# Editing a minibinder against a DUF2190 domain-containing protein

The target was a DUF2190 domain-containing protein from Alcaligenaceae.

Target sequence: MPAIYDDRMEPAYAGMKADLGYDDVETYAAAGDIAPGVIVGDTTDDRIVAGPGSHIRGLALHTHTIPREGGYREFDAVSVLRVRRGWAKVSAGGAVTKDGRVRCAADGTVSDSGATGVPNAVFRSGAVEVSGGKVALIELLAPFAAPAAP

Starting binder sequence: SHHSSSEDEEAKRRMLALARKMNGGNEEVVDQLADLEIEDIFSFLYLLVRENGINEELEELFEEAMETGDEELMQEALDALERAIS

Structure prediction before any mutation:
Amino acid sequence: MPAIYDDRMEPAYAGMKADLGYDDVETYAAAGDIAPGVIVGDTTDDRIVAGPGSHIRGLALHTHTIPREGGYREFDAVSVLRVRRGWAKVSAGGAVTKDGRVRCAADGTVSDSGATGVPNAVFRSGAVEVSGGKVALIELLAPFAAPAAP
Amino acid sequence: SHHSSSEDEEAKRRMLALARKMNGGNEEVVDQLADLEIEDIFSFLYLLVRENGINEELEELFEEAMETGDEELMQEALDALERAIS
Repeated sequence: MPAIYDDRMEPAYAGMKADLGYDDVETYAAAGDIAPGVIVGDTTDDRIVAGPGSHIRGLALHTHTIPREGGYREFDAVSVLRVRRGWAKVSAGGAVTKDGRVRCAADGTVSDSGATGVPNAVFRSGAVEVSGGKVALIELLAPFAAPAAP
Repeated sequence: SHHSSSEDEEAKRRMLALARKMNGGNEEVVDQLADLEIEDIFSFLYLLVRENGINEELEELFEEAMETGDEELMQEALDALERAIS
């Protein structure tokens, strides 16, 4: 089954609807520097920041169009994963429990103990060491709800 | 159609070997990835390709393979990665 990133997923992925009428990835403008692999959220305008902001939007993804050495800059188009699985940066010193609830720190890194719960998100791996620190696979089981209209 | 678990196991073993090699032989990496689906391990390799700065064409190939789910592109990406880190 090679088509994990196909927006028409078969029901073989437990917990996903067979009718996938949603967009897995959305694009938002950055309000400042954002490292790929952090949780992102809203600011007071239509832009996003690293960390949960006023409303969590998802996980910032790596893309080859962003320089390896810098991540996203202010006003860059950030690809944000809203549902399914992605690799997230683990908070320095943070523990990660496979199948546990995902929490995030103010900088958007994840662990068992971050100040903000990431709704409907679970760890699907333990922490895995890479050259830049640790990462963990997370699964976003449902899209984040839109903020209430004023 | 017919699923071949031996073909999937071969592909997974290949990807784990590449991940191990790219992380300096770290066996804990293999242990953490071993129970994951092939596409998750493949996306981990993409992360390593990005972090190690191997080359832009390889990054594009991995990204296209992930976006399309094309098995032939996945094999092409793995072949190219093996050549690059040999």

Every structure and binding effect described here was predicted by computation, not measured.

## Q32I and R50Y

The binder with Q32I and R50Y was expected to bind about as avidly as the starting design, which remained the template, meaning the best design so far and the basis for the next edits. In binder helix 2, Ile32 kept glutamine's contact with target Val128 but lost its packing and hydrogen bond with Gly126. In helix 3, Arg50 had bonded to the backbone of target Thr63 and Ile66, whereas Tyr50 kept the Ile66 bond and rested against His62. The pose shifted, and binder Glu51 left target Val130. Gains and losses may have canceled.

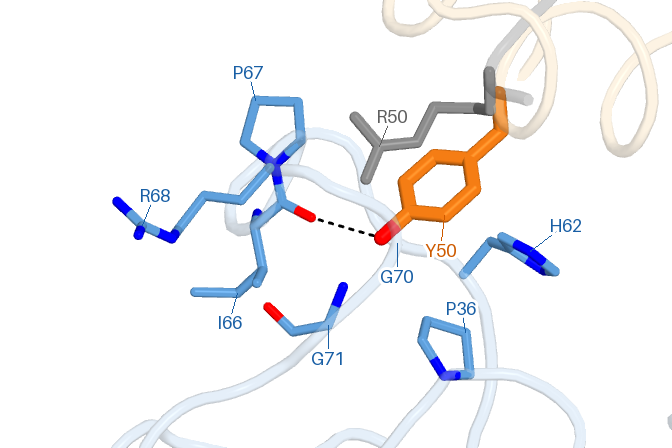
R50Y is shown near target His62, Ile66 and Arg68, with the old side chain gray, the new one orange and target residues blue. In every panel, a dashed line is a polar contact in that particular model; the description keeps to bonds found in a majority of the models.

## E37D and L47Q

In simulations, the variant with E37D and L47Q bound far less favorably than the template. Leu47, in helix 3, had nestled against target His62, Trp87 and Val135, but glutamine reached only Trp87. The loop edit E37D removed a faint contact with target Arg85. As the pose moved, binder Gln32 and Asp40 lost hydrogen bonds to target Gly126 and Trp87, respectively. A polar amide probably suited the largely hydrophobic patch poorly, although the two edits were not separated.

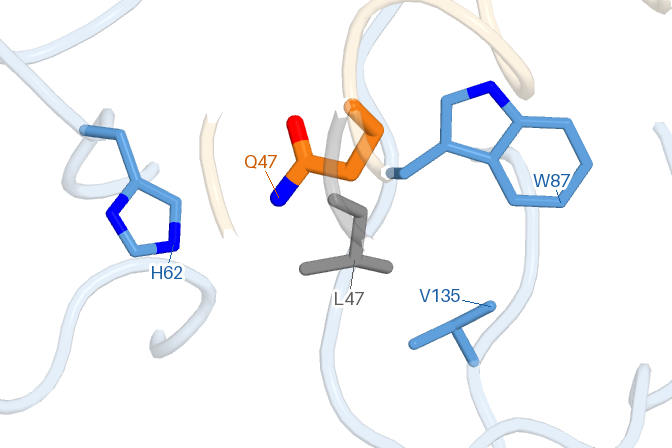
L47Q is shown with target His62, Trp87 and Val135.

## L47V

L47V made for an essentially unchanged binder in the prediction and was not kept. The pose shifted, and valine, like glutamine before it, contacted only target Trp87. Losing His62 and Val135 was therefore tolerable in itself, which suggested that nonpolar character mattered more than reach at this position.

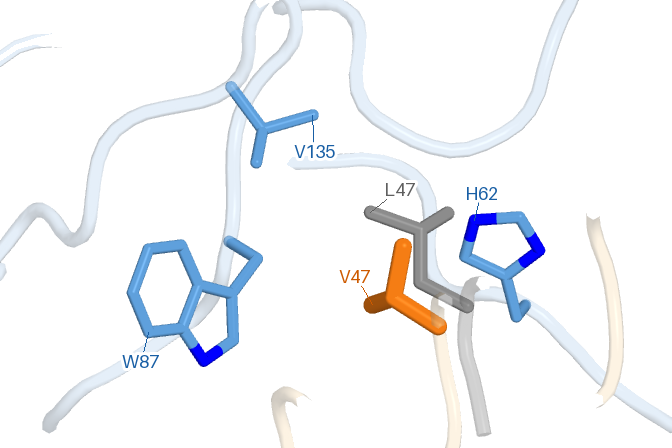
L47V is shown with target His62, Trp87 and Val135.

## S43M and N52Q

When S43M and N52Q were applied in helix 3, predicted binding strengthened, and this variant became the template. Ser43 had hydrogen-bonded to target Trp87, while in the shifted pose Met43 lay along Arg85, whose long side chain offers a partly nonpolar surface. Asn52 had grazed target Ser131, and Gln52 made no lasting contact. The gain could have come from either edit or from the way the binder resettled.

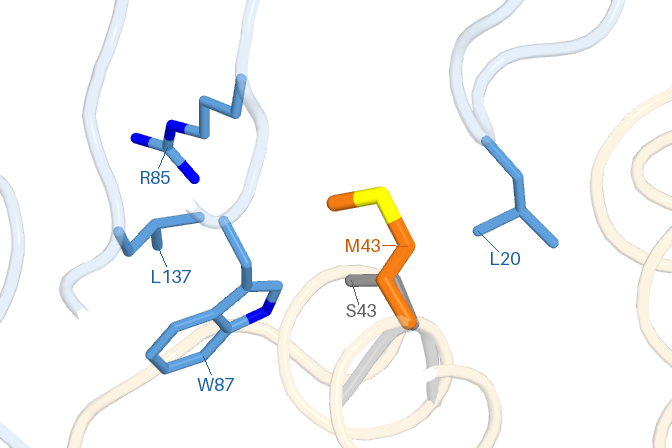
S43M is shown near target Leu20, Arg85 and Trp87, with the old binder laid onto the new pose.

## G53N

With G53N in place, the binder plausibly bound about as well as the template in the model, and the edit was not kept. This loop glycine had only brushed target Arg68, whereas asparagine leaned against it and formed a hydrogen bond. Binder Arg50 gained a bond to target His62, and binder Leu47 lost Val135. The added bonds may have been worth little because they replaced bonds to water.

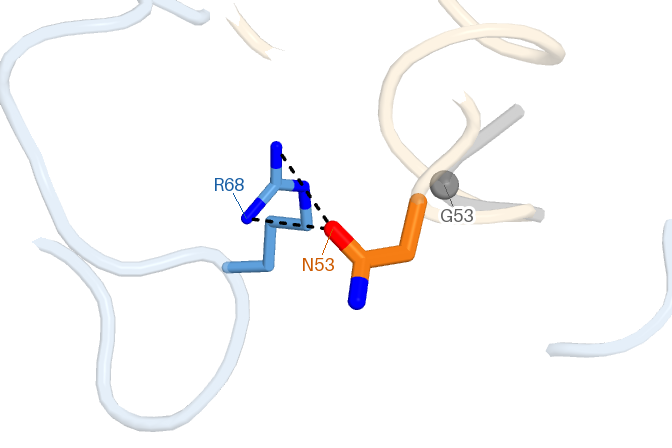
G53N is shown beside target Arg68.

## D35Q and E67N

The binder with D35Q and E67N was predicted to bind about as avidly as the template, which was retained. Loop residue 35 went from a slight touch on target Lys98 to a hydrogen bond, while residue 67 in helix 4, previously free, just reached target Asp19. In the altered pose, binder Asn23 bonded to the backbone of target Glu129, and binder Glu63 to target Thr63. Again, extra polar contacts brought no clear benefit.

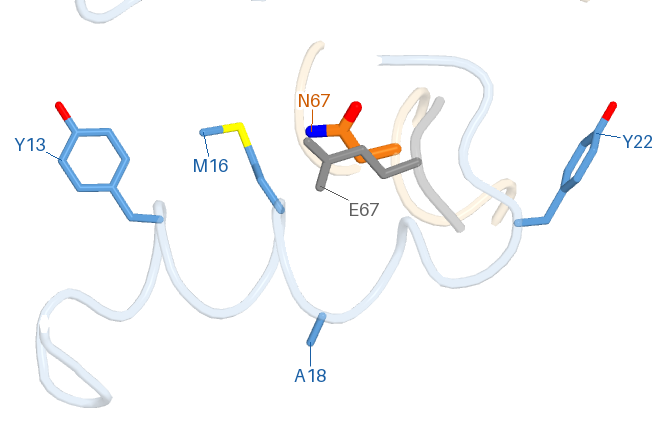
E67N is shown near target Tyr13, Met16, Ala18 and Tyr22.

## D40I and M66V

The simulated variant with D40I and M66V bound much less favorably than the template. Asp40, in helix 3, had formed a salt bridge with target Arg85 and a backbone hydrogen bond with Trp87. Isoleucine lost both, though it met target Ala18, Trp87 and Leu137. Residue 66, in helix 4, had no stable contact in either form.

The pose changed, and binder Tyr46, Leu47 and Arg50 each lost a contact. Binder Glu37 took over the bridge to Arg85 but came close to the like-charged target Asp19. Removing the well-placed carboxylate was the likelier cause, though M66V could not be excluded.

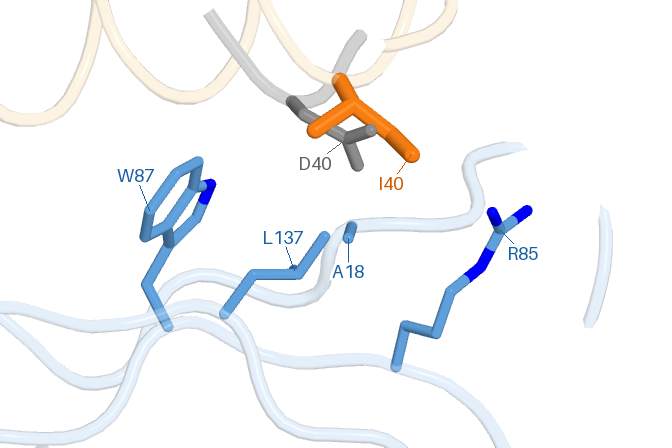
D40I is shown with target Ala18, Arg85, Trp87 and Leu137.

## L47I and E64D

L47I and E64D made for little predicted change and were not carried forward. Leu47 in this template touched target His62 and Val135, and isoleucine exchanged Val135 for Trp87. Shortening Glu64 in helix 4 removed only glancing contacts with target Arg8 and Met9. As with valine, the patch appeared to accept another aliphatic shape at position 47.

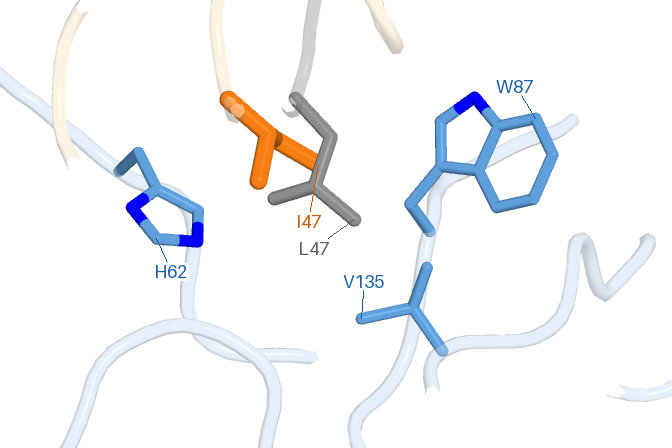
L47I is shown with target His62, Trp87 and Val135.

## R50K and E63R

When R50K and E63R were applied, predicted binding weakened sharply. Lys50 kept the bond to the backbone of target Ile66 but lost that to Thr63. Binder Glu63, in helix 4, had sat against target Thr63 and His64 and bonded to both the backbone and side chain of His64. Arginine merely rested on His64. The pose shifted, and binder Tyr46, Leu47 and Glu60 lost contacts too. Arginine cannot accept hydrogen bonds as a carboxylate does, so the charge reversal was a likely, though unisolated, cause.

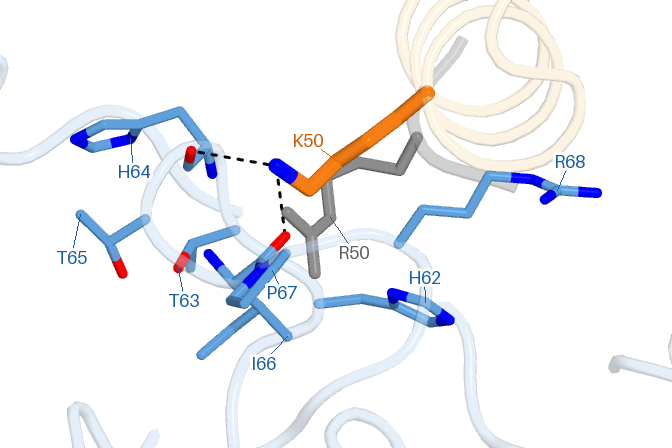
R50K is shown beside the target loop from His62 to Arg68.

## N26K and L36Y

With N26K and L36Y in place, both in loops, the modeled binder bound far worse than the template. Lys26 gained only a marginal contact with target Glu129. Leu36 had fitted against target Trp87, Ser125 and Leu137, and tyrosine kept only Ser125 while bonding to the backbone of Arg124. The larger, rigid ring probably could not fill leucine's hydrophobic niche, although N26K may also have contributed.

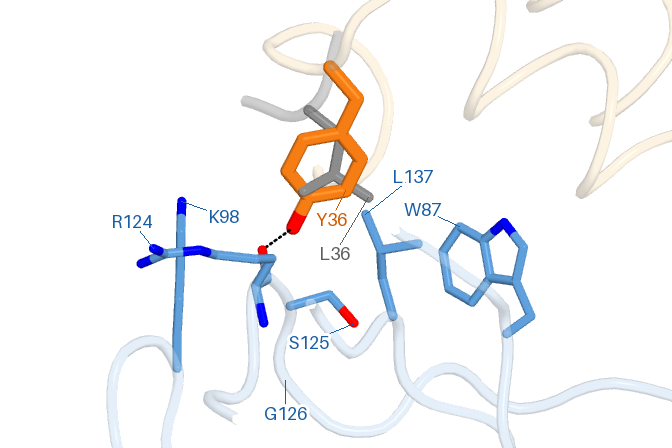
L36Y is shown with target Trp87, Arg124, Ser125 and Leu137.

## M74E

The binder with M74E was expected to bind about as avidly as the template, which stayed in place. Neither side chain engaged the target from this site in helix 5, which probably explained the tolerance. Elsewhere, binder Glu39 gained a salt bridge to target Arg85, and binder Leu47 lost Val135.

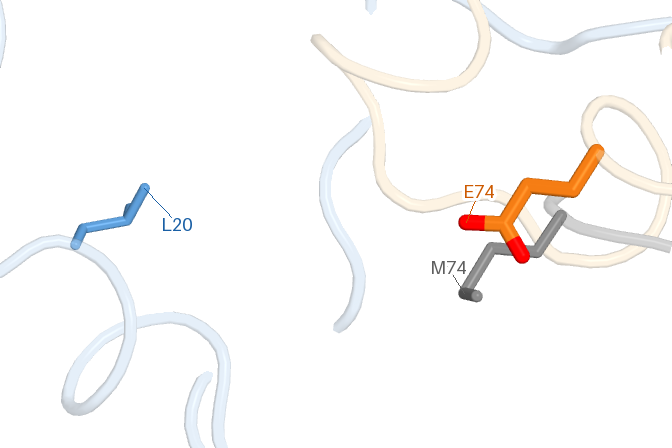
M74E is shown with target Leu20.

## R50G

In simulations, the R50G variant bound about as favorably as the template and was set aside. Glycine gave up arginine's bonds to the backbone of target Thr63 and Ile66 and only skimmed His62 and Arg68. The pose adjusted, letting binder Tyr46 and Glu59 bond to target His62. Either these bonds compensated or arginine had contributed little, and both readings pointed toward E63R as the main problem in the earlier pairing with R50K.

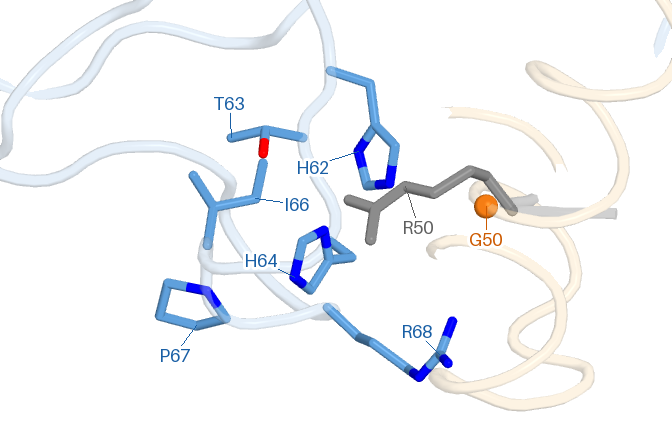
R50G is shown with target His62, Thr63, Ile66 and Arg68.

## M43D

M43D made for a binder of nearly unchanged predicted strength, so methionine stayed. The pose shifted, and Asp43 lay against target Trp87 instead of Arg85. Binder Glu39 formed a salt bridge with Arg85, while binder Leu47 lost Val135. That a short, charged residue served about equally well argued against crediting the earlier gain simply to methionine's hydrophobic packing.

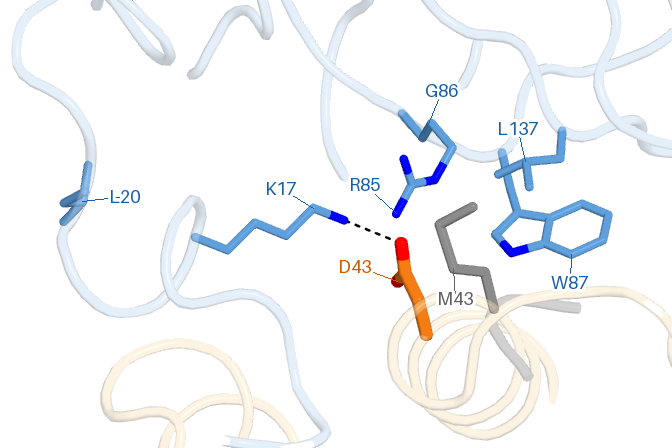
M43D is shown near target Arg85, Trp87 and Leu137.

## Q32I and E60R

When Q32I and E60R were applied, predicted binding held roughly steady, and the template was unchanged. Ile32 touched target Val128 as glutamine had, and Arg60, in helix 4, lay against target His64 as glutamate had. Binder Leu47 again lost Val135. Glu60 had made no hydrogen bond to His64, which may explain why charge reversal was tolerated here.

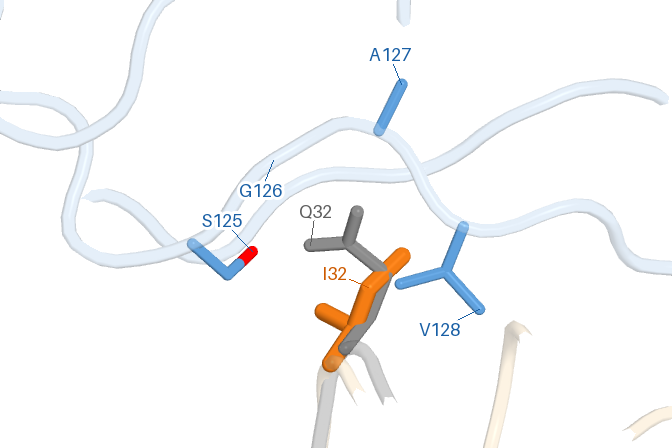
Q32I is shown beside target Ser125, Gly126, Ala127 and Val128.

## V29M and E63K

With V29M and E63K in place, the binder was predicted to bind much worse than the template. Met29, in helix 2, preserved valine's contact with target Val128. Lys63 still touched target His64 but lost glutamate's hydrogen bonds to it and the contact with Thr63. In the shifted pose, binder Glu60 left His64 and Leu47 left Val135, while binder Asn23 bonded to the backbone of target Glu129. Both variants with a positive residue at position 63 had now fared badly, implicating the loss of glutamate, though neither tested it alone.

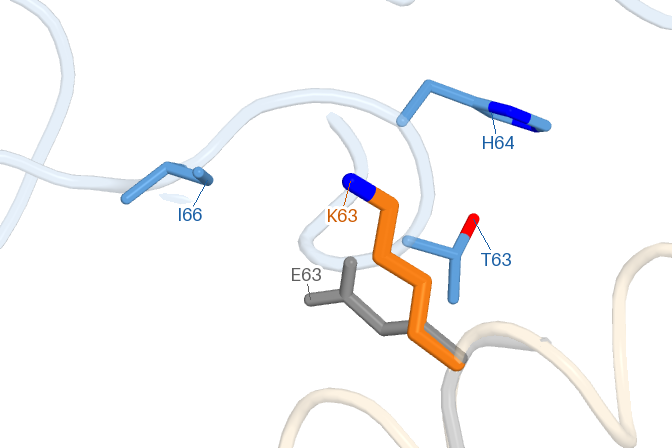
E63K is shown with target Thr63, His64 and Ile66, with the old binder laid onto the new pose.

## R50W

The binder with R50W was predicted to bind more avidly than the template and replaced it. Arginine had met the target loop only through hydrogen bonds to the backbone of Thr63 and Ile66. Tryptophan spread across target Pro36, His62, Ile66, Pro67 and Arg68, kept a bond to the Thr63 backbone, and bonded through its own backbone to Arg68. Binder Tyr46 also gained bonds to the backbone of target His62 and Thr63.

This single edit could be credited directly. The broad indole ring probably succeeded by covering nonpolar surface while still donating a hydrogen bond. The smaller tyrosine, tried with Q32I on the first template, had covered much less.

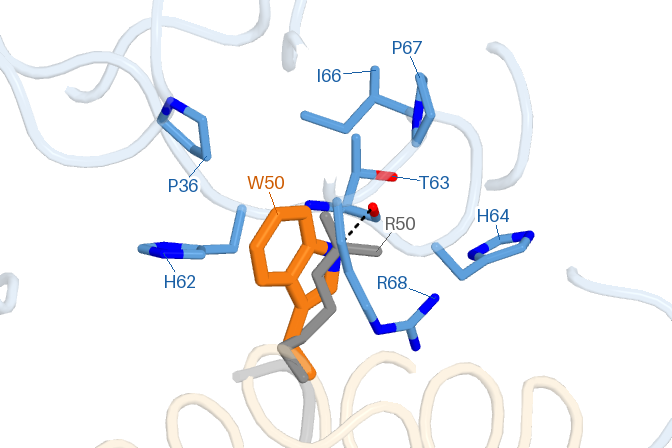
R50W is shown with target Pro36, His62, Thr63, Ile66, Pro67 and Arg68.

## R20K and W50I

The simulated variant with R20K and W50I bound far less favorably than the new template. Binder residue 20, in helix 1, stayed clear of the target in both forms. Ile50 retained only target Pro67, and binder Tyr46 lost its packing against His62 and its bonds to the backbone of His62 and Thr63. W50I was thus the probable cause. Unlike the glycine variant, this one lacked compensating bonds to His62, and hydrophobicity alone seemed insufficient to replace tryptophan.

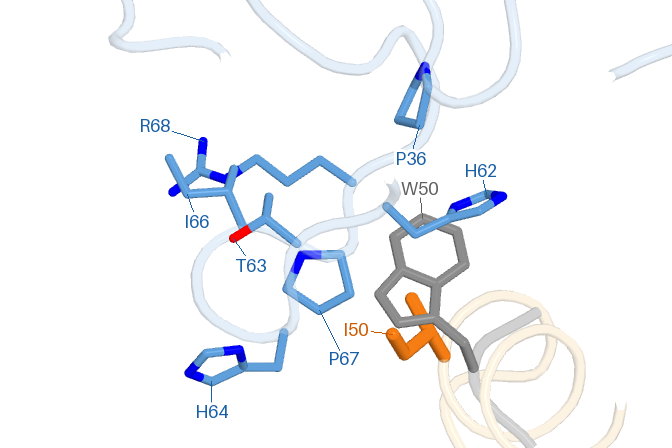
W50I is shown with target Pro36, His62, Thr63, Ile66, Pro67 and Arg68.

## A11M and E71D

A11M and E71D made for about the same predicted binding and were not kept. Neither position, in helices 1 and 5 respectively, contacted the target steadily before or after, consistent with the lack of effect.

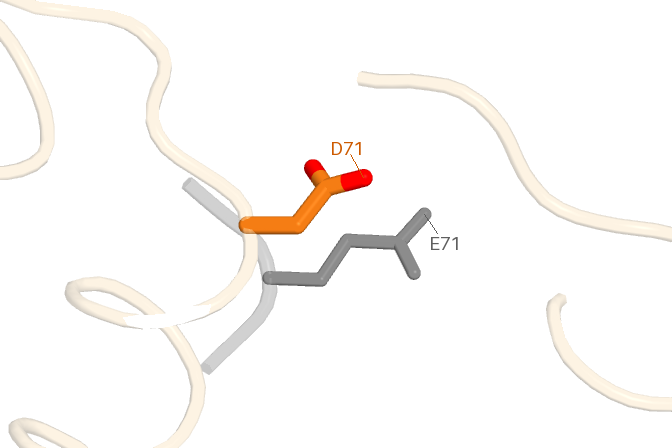
E71D is shown with no target residue close enough to be drawn.

## The final design

The best design carried S43M, N52Q and R50W. It was predicted to bind better than the starting design, with a confidently modeled interface.

Final binder sequence: SHHSSSEDEEAKRRMLALARKMNGGNEEVVDQLADLEIEDIFMFLYLLVWEQGINEELEELFEEAMETGDEELMQEALDALERAIS

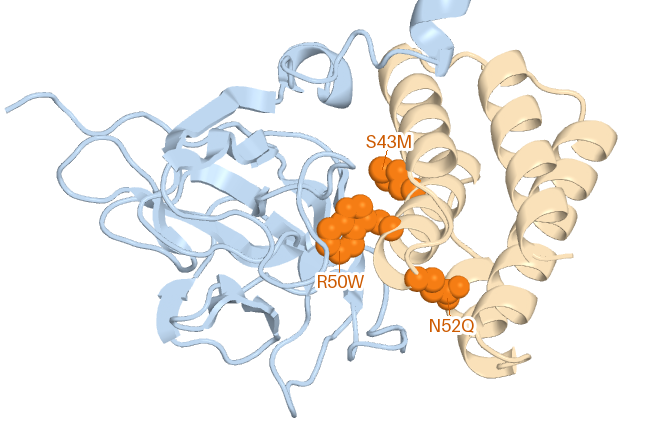
The final complex is shown with the target pale blue, the binder pale orange and the side chains that differ from the start as orange spheres.

## What the predictions favored

The predictions favored nonpolar side chains over the target surface formed by Trp87, Val128, Val130, Val135 and Leu137. Binder Val29, Leu33, Leu36, Phe44, Leu47 and Leu48 covered it, although Leu33, Phe44 and Leu48 were never varied. Position 47 accepted leucine, isoleucine or valine, and position 36 appeared to prefer leucine. Beside this patch, binder Asp40 supplied a negative partner for target Arg85.

Along the target loop from His62 to Arg68, the models favored tryptophan at binder position 50, supported by Tyr46, and glutamate at binder position 63 to hydrogen-bond with target His64. Binder positions 32, 43 and 60 were more permissive, and extra hydrogen bonds at the margins brought no clear gain.

The edits to avoid, each judged from a paired variant, were glutamine at binder position 47, tyrosine at 36, isoleucine in place of Asp40 or Trp50, and a positive charge at 63.